# Reshaping a minibinder along the edge of a leucine-rich repeat

Our starting design was a 90-residue minibinder that sat with its first strand paired against a strand of the target, while its sixth strand supplied a second row of contacts. The target was the disease resistance R13L4/SHOC-2-like LRR domain-containing protein of Onchocerca flexuosa, or possibly one domain of it.

Target sequence: MISRNLSHLKSFALCGDYFPNLTSTGLIALLRLQSLSELSLDYNSSVSNEVLEKITDNLPHLRLLSLAYAGSDATITEEVVMKIGKLKELQTLDVSSLAAITDSSLSTIVCGCSKLQIIRAHCCTYLGNEGVCSLTMLKNLEHVDLSGCLLVGIF

Starting binder: EEDLTLRIRPRSEKSDDLELIVVEATISADGGEPVEASAEVDIAEDEDDDNEIEIELTLQAGGRTYTIELTLEFDEDDDRWYLAALEISA

Here is the predicted structure of the unmutated complex.
């Protein structure tokens, strides 16, 4: 459980190569950190629809969100991942290996997150060229990493 | 007070008769130089099924001392360790 003495925490990362996982209750407790502008939960298999909804509802000021290899195919849906688009201040996004990233969900995220400068979507199995084309709408985009997206770049 | 950046990287290591849980942490204050600490616990020769490990790290950043306390719990059904509690105090 995360301590309430973390009120000055601006950036938090927990990354353990699938070990250990923060419980869903522990992840929800991070949402009390109103000062938090950067959050990384890479490789955290406990990331779920509930966690992601709470992040997008309660941390609207996030400038960095990284969920690379987080959750599982069963825990995060296309509909909920689209809610990342509510993070209007987001500058850096990593959604690598999330099956919920599709042409439709990426386009929705990009439409909402107009300040994105860095996007990583390594090995997003269901992302194709239509979703990638939506990135052209991002006027501040500085870095894109789509390695391992087998439906992308076949042209 | 000070803007804090905290990164926690737990991992497991195995060799011969040694199995370790290693927790590395870094903290920085106001974008200053990151300060690192690590702790490890040997679980390879545990004669009991120890389902809970407590780990403490102490770091100094920005003129303050931070204590990071982690509680890891083993879930036998999942065959995995979980971070059950994280406390940070200064």
């Amino acid at each position: 459980m995360i301590s309430r003495n973390l009120s000055h925490l601006k950036s938090f990362a927990l990354c353990g190569d699938y070990f250990p996982n923060l419980t869903s209750t522990g992840l929800i407790a991070l949402l009390r950190l109103q000062s938090l502008s950067e959050l990384s939960l890479d490789y955290n298999s406990s990331v779920s629809n509930e966690v992601l909804e709470k992040i997008t509802d309660n941390l609207p000021h996030l400038r960095l969100l990284s969920l690379a290899y987080a959750g599982s195919d069963a825990t995060i849906t296309e509909e909920v991942v689209m809610k990342i688009g509510k993070l209007k201040e987001l500058q850096t996004l990593d959604v690598s290996s999330l099956a919920a990233i599709t042409d439709s969900s990426l386009s929705t995220i990009v439409c909402g997150c107009s300040k994105l400068q860095i996007i990583r979507a390594h090995c997003c199995t269901y992302l194709g060229n239509e979703g990638v084309c939506s990135l052209t709408m991002l006027k501040n985009l500085e870095h894109v990493d789509l390695s391992g997206c087998l439906l992308v770049g076949i042209f | 007070e000070e803007d804090l950046t905290l990164r926690i990287r737990p991992r497991s290591e195995k060799s011969d008769d040694l199995e370790l849980i290693v927790v590395e942490a870094t903290i920085s204050a106001d974008g200053g130089e990151p300060v690192e600490a690590s702790a490890e616990v040997d679980i390879a020769e545990d004669e009991d099924d120890d389902n809970e490990i407590e780990i403490e790290l102490t770091l100094q950043a920005g003129g303050r001392t931070y204590t990071i306390e982690l509680t890891l719990e083993f879930d036998e059904d999942d065959d995995r360790w979980y971070l059950a509690a994280l406390e940070i105090s200064a």

Binder L4, L6 and I8 made backbone hydrogen bonds along the target from H8 to C15. Binder L6, I8, L83 and L86 covered a hydrophobic patch formed by target F12, L14 and L22, and binder R9 made a salt bridge to target D17.

Every structure and every shift in binding here was computed, not measured.

## 1. T5K, L6Q, A84G

The first mutant, T5K with L6Q and A84G, was far less likely to bind, by the model. It could not be placed reliably, so we have only the old contacts to consult. Binder L6 had rested against target F12, and a polar glutamine probably suited that ring poorly, though the other changes may have contributed.

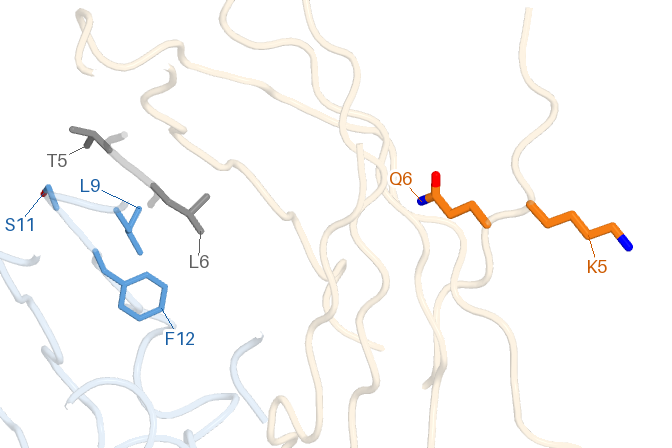
Binder L6Q and T5K laid onto the earlier pose, with old side chains gray, new ones orange, and target L9, S11 and F12 blue. Dashes in these pictures mark polar contacts in a single prediction; the description keeps to bonds found in a majority of the models.

## 2. E2M, R7N, I88V

With E2M, R7N and I88V, the modelled interaction got weaker. Methionine gained contact with target H8, while asparagine and valine still touched target A13 and L6, respectively. But the binder shifted, separating its R9 from target D17 and its P10 from target L14.

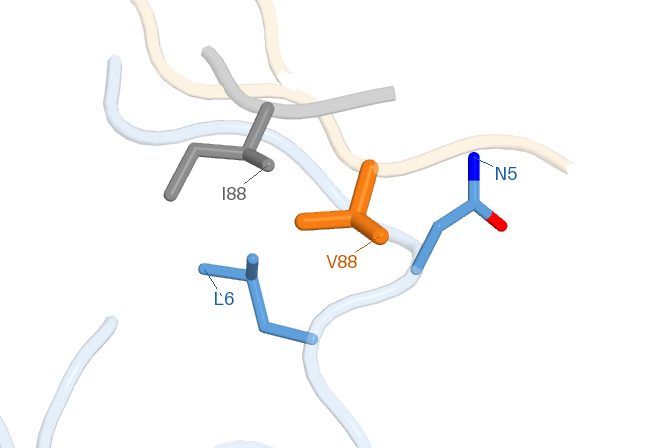
Binder I88V beside target N5 and L6.

## 3. D3F, L83N, A84S

Combining D3F, L83N and A84S was predicted to weaken binding greatly, and left the pose uncertain. Binder L83 had nestled against target L14 and L22, so a polar asparagine among those leucines was a plausible cause.

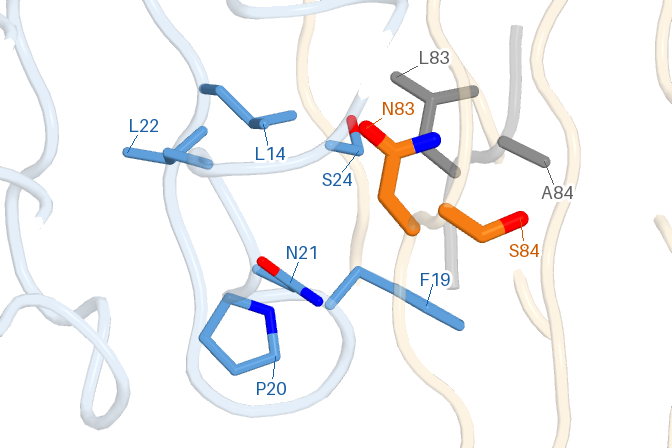
Binder L83N and A84S near target L14, L22 and S24.

## 4. R7V, E87D

With R7V and E87D, the modelled interface improved, and this mutant became the running best. Compact, nonpolar valine kept the contact with target A13, while aspartate left target S3 for a salt bridge with target R32. The pose shifted, bringing binder L6 against target L9 and binder R64 against target N5. Binder R9 lost its salt bridge, which was apparently dispensable.

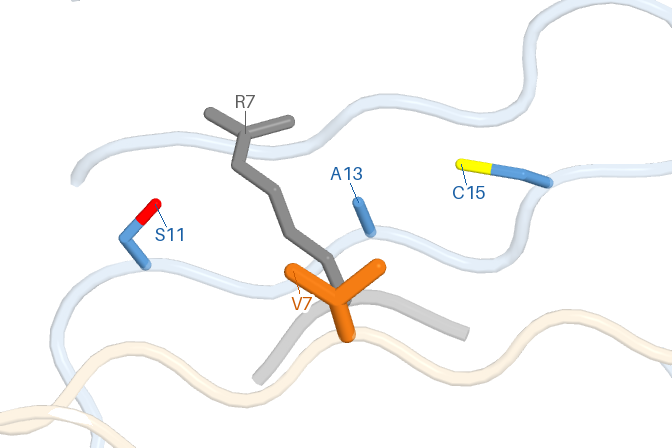
Binder R7V beside target S11, A13 and C15.

## 5. V7Q, R9D, D87L

Next came V7Q, R9D and D87L, and the modelled interface deteriorated sharply. Glutamine still reached target A13, but the short aspartate only grazed target C15, and uncharged leucine could not keep the salt bridge to target R32.

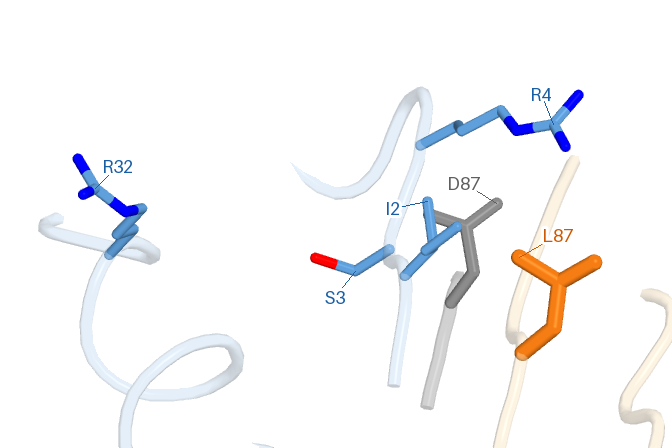
Binder D87L with target I2, S3 and R32.

## 6. L6A, R64D, L86F

L6A, R64D and L86F together were predicted to weaken binding. Alanine kept the strand pairing but no longer reached target L9, and aspartate gave up arginine's hydrogen bonds to target N5 and H8. Phenylalanine touched target F12 and L30 as leucine had, so the other changes offered the likelier explanation.

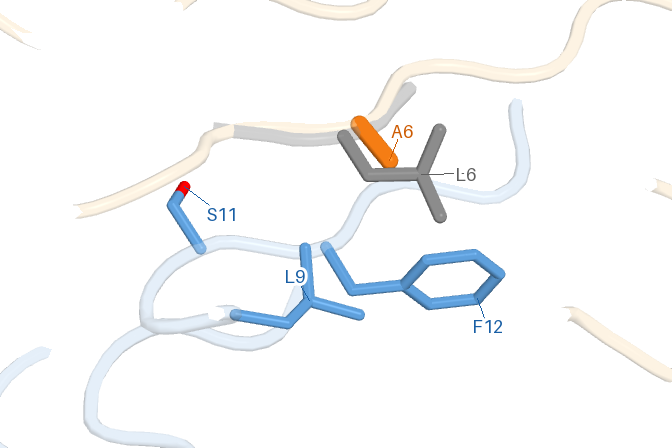
Binder L6A facing target L9, S11 and F12.

## 7. L6Q, R64K

The model judged L6Q with R64K much less likely to bind, and found no dependable placement. Leucine had covered target L9 and F12, and arginine had hydrogen-bonded to target N5 and H8. Since lysine preserved the charge, suspicion again fell on glutamine in a hydrophobic site.

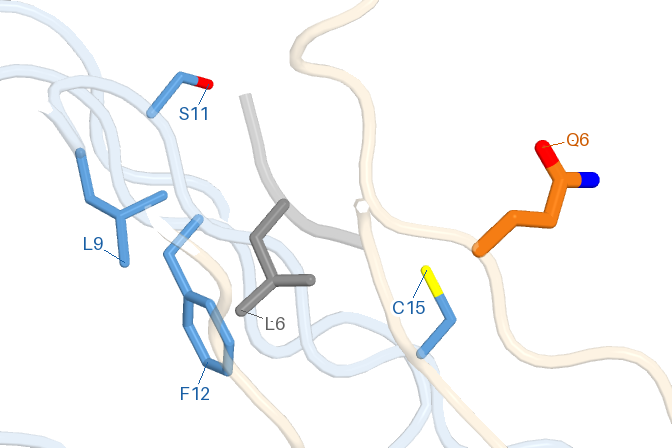
Binder L6Q superimposed on the earlier pose, near target L9 and F12.

## 8. L72F, L86I

L72F and L86I made the modelled interaction stronger, and both were carried forward. Binder position 72, previously without a steady partner, now met target F19, plausibly a favorable pairing of aromatic rings. Isoleucine touched target L14, where leucine had touched target F12 and L30. Either change could have supplied the gain.

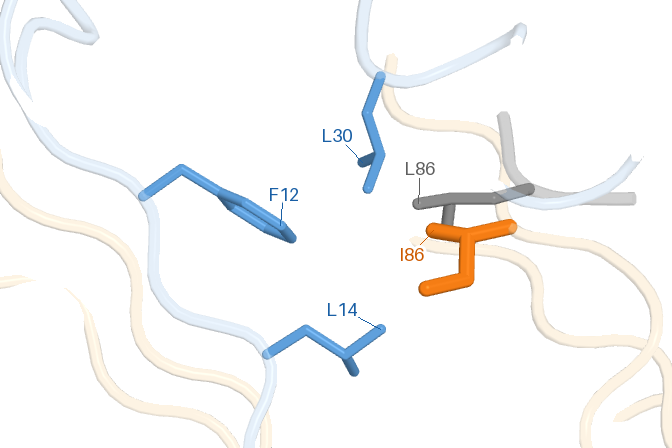
Binder L86I among target F12, L14 and L30.

## 9. E1Q, S12I, A84T

Adding E1Q, S12I and A84T was predicted to strengthen binding, giving a new running best. Glutamine added a hydrogen bond to target H8, and isoleucine offered target F19 more nonpolar surface than serine had. Threonine kept the backbone pairing with target G26 and bonded to target T25 instead of T23, which gained a bond from binder L83. We cannot divide the credit.

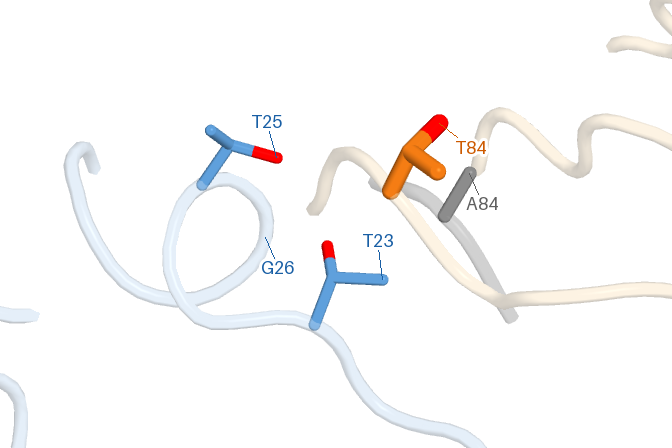
Binder A84T beside target T23, T25 and G26.

## 10. T5A, R9Y

The T5A and R9Y mutant was less likely to bind, by the model. Tyrosine stayed against target C15, but alanine lost most of threonine's contact with target S11. Farther away, the binder's sixth strand lost contacts with target N21 and T23.

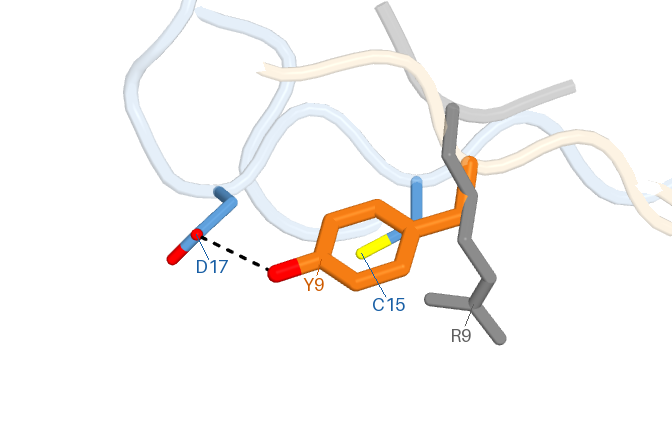
Binder R9Y near target C15 and D17.

## 11. Q1R, D48I, A90V

Under Q1R, D48I and A90V, the modelled interaction became much weaker. Arginine lost the hydrogen bond to target H8, valine met target L6 rather than N5, and binder position 48 remained without a steady contact. Hydrogen bonds to target T23 and T25 also disappeared, perhaps compounding the loss.

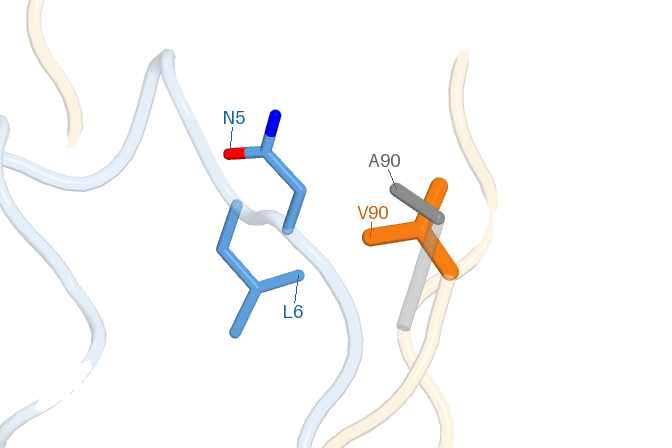
Binder A90V next to target N5 and L6.

## 12. L4N, P10K, I86L

L4N, P10K and I86L made binding far less likely in the model, and no trustworthy pose emerged. Binder L4 had lain against target H8 and L9, and binder P10 against target L14 and F19. Polar replacements probably fitted these largely nonpolar surroundings badly, whereas I86L merely restored the starting residue.

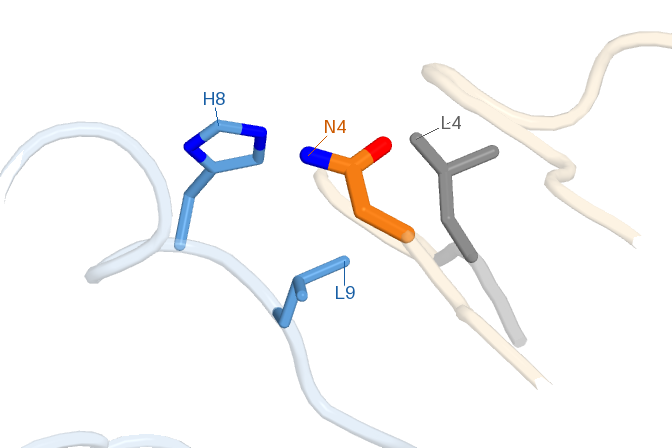
Binder L4N with target H8 and L9.

## 13. V7Y, F72R, Y82R

With V7Y, F72R and Y82R, the modelled interface deteriorated markedly. The new tyrosine reached target C15 as well as A13. Binder R72 still touched target F19, but with a charged group replacing a ring, and binder R82 left target N21 and T23 for P20. Binder W81 lost its hold on target F19 and N21, suggesting that this whole aromatic region had loosened.

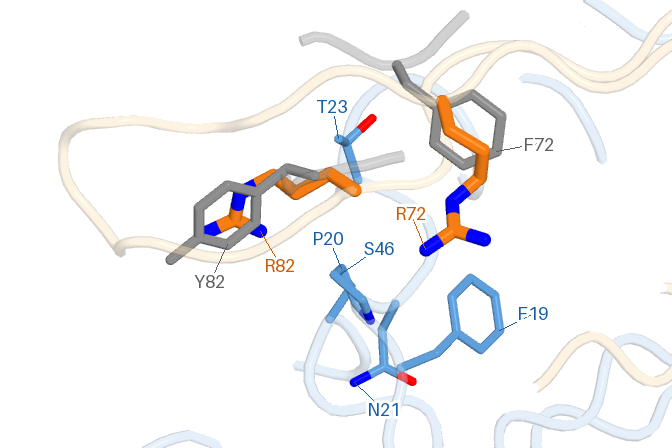
Binder Y82R and F72R around target F19, P20, N21 and T23.

## 14. L4N, R11K, S89G

Weaker binding was predicted for L4N, R11K and S89G. Asparagine preserved the backbone bonds but lost leucine's packing against target H8, a possible cause. Lysine still met target Y18, and binder position 89 remained peripheral. The returning salt bridge from binder R9 to target D17 did not make up the difference.

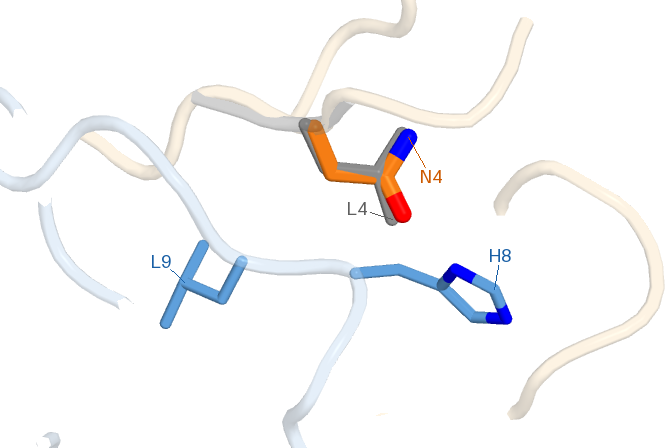
Binder L4N alongside target H8 and L9.

## 15. V7L, P10L

The pair V7L and P10L left the modelled interaction far weaker. Both leucines kept their predecessors' partners, and binder L10 even added backbone bonds to target C15 and D17. Binder T84 lost its bond to target T25, but the contacts did not explain so large a drop.

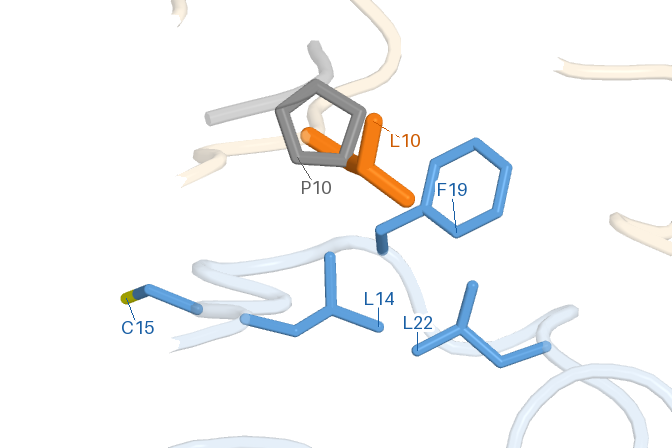
Binder P10L among target L14, C15, F19 and L22.

## 16. E2K, Y66E, A90P

E2K, Y66E and A90P were predicted to weaken binding substantially. Glutamate lost the contact that tyrosine's ring had made with target L6, proline met target S3 instead of N5, and binder position 2 still only brushed target H8. The sixth strand also shed hydrogen bonds to target N21, T23 and T25, so the disturbance seemed to spread.

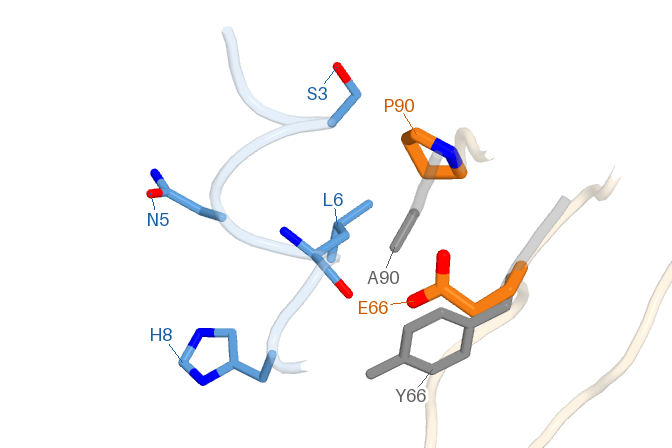
Binder A90P and Y66E near target S3, N5, L6 and H8.

## 17. T5A, E33D

When T5A was paired with E33D, the modelled interface deteriorated. Binder position 33 had no steady contact before or after, while alanine again drew back from target S11, which pointed toward a useful role for threonine. Contacts from binder T84 and I88 were lost too.

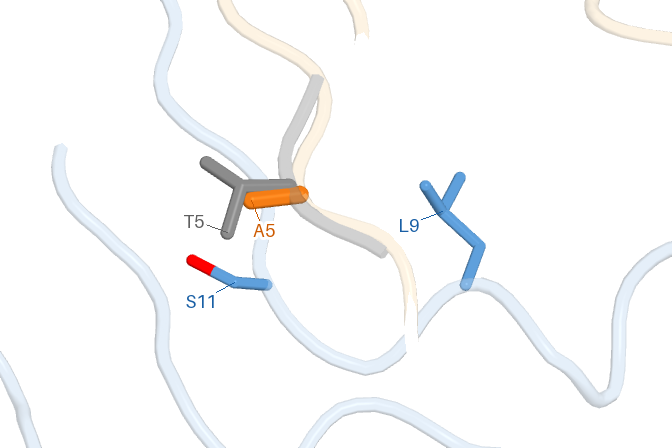
Binder T5A opposite target L9 and S11.

## 18. Q1T, I86W

A mutant carrying Q1T and I86W was much less likely to bind, by the model. Tryptophan spread beyond target G26 and L30 to F12, A29 and L33, yet the new threonine lost the hydrogen bond to target H8, and binder T84 lost its bond to target T25. The bulky ring may have disturbed the neighboring fit, though its effect was not isolated.

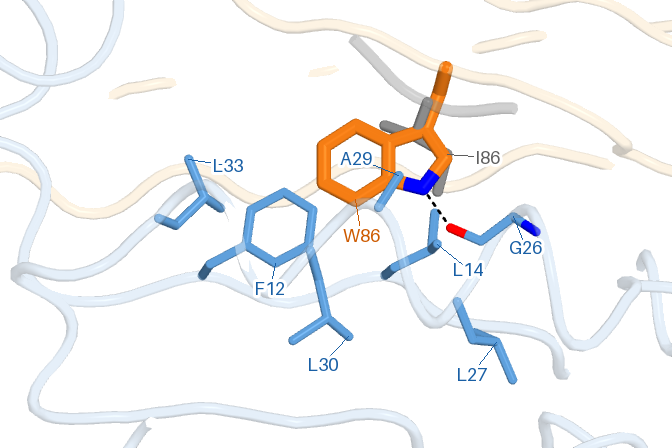
Binder I86W against target F12, G26, A29, L30 and L33.

## What this target wanted

The overall best was mutant 9, which carried E1Q, R7V, S12I, L72F, A84T, L86I and E87D. Its interface was confidently predicted, and by the model it was far more likely to bind than the start.

Final binder: QEDLTLVIRPRIEKSDDLELIVVEATISADGGEPVEASAEVDIAEDEDDDNEIEIELTLQAGGRTYTIELTFEFDEDDDRWYLTAIDISA

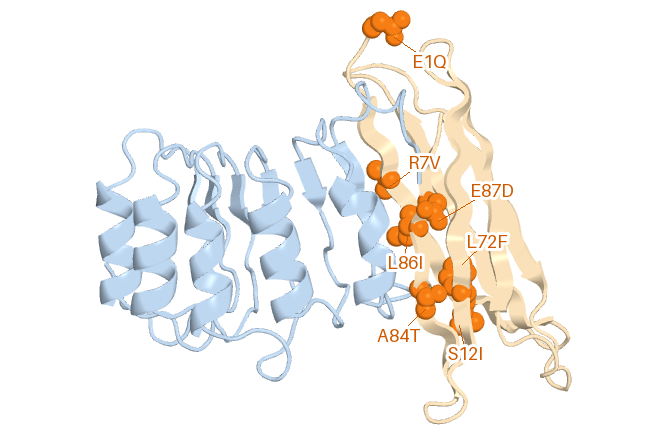
The final complex, with the target pale blue, the binder pale orange, and side chains that differ from the start as orange spheres.

So what should we take away? The predictions favored a first strand paired with target H8 through C15, with binder L4, L6, I8 and P10 laying nonpolar side chains over target L9, F12, L14 and F19. Between them, compact, beta-branched T5 and V7 suited the binder's strand.

They also favored hydrophobic cover for target F19, from binder I12, F72 and W81, and a sixth strand hydrogen-bonded along target N21 to G26, with binder L83 and I86 against the target's leucines. At the rim, binder Q1 and R64 offered hydrogen bonds to target H8, and binder Y66 and I88 covered target L6. Aspartate was retained at binder position 87, although its salt bridge came and went.

Because changes came in groups, these preferences remain inferences. The predictions generally went against polar or charged residues in the hydrophobic sites, against trimming binder T5 or L6 to alanine, and against bulkier residues, such as leucine at binder position 10 or tryptophan at 86, whose extra contacts came with a lost hydrogen bond on the sixth strand.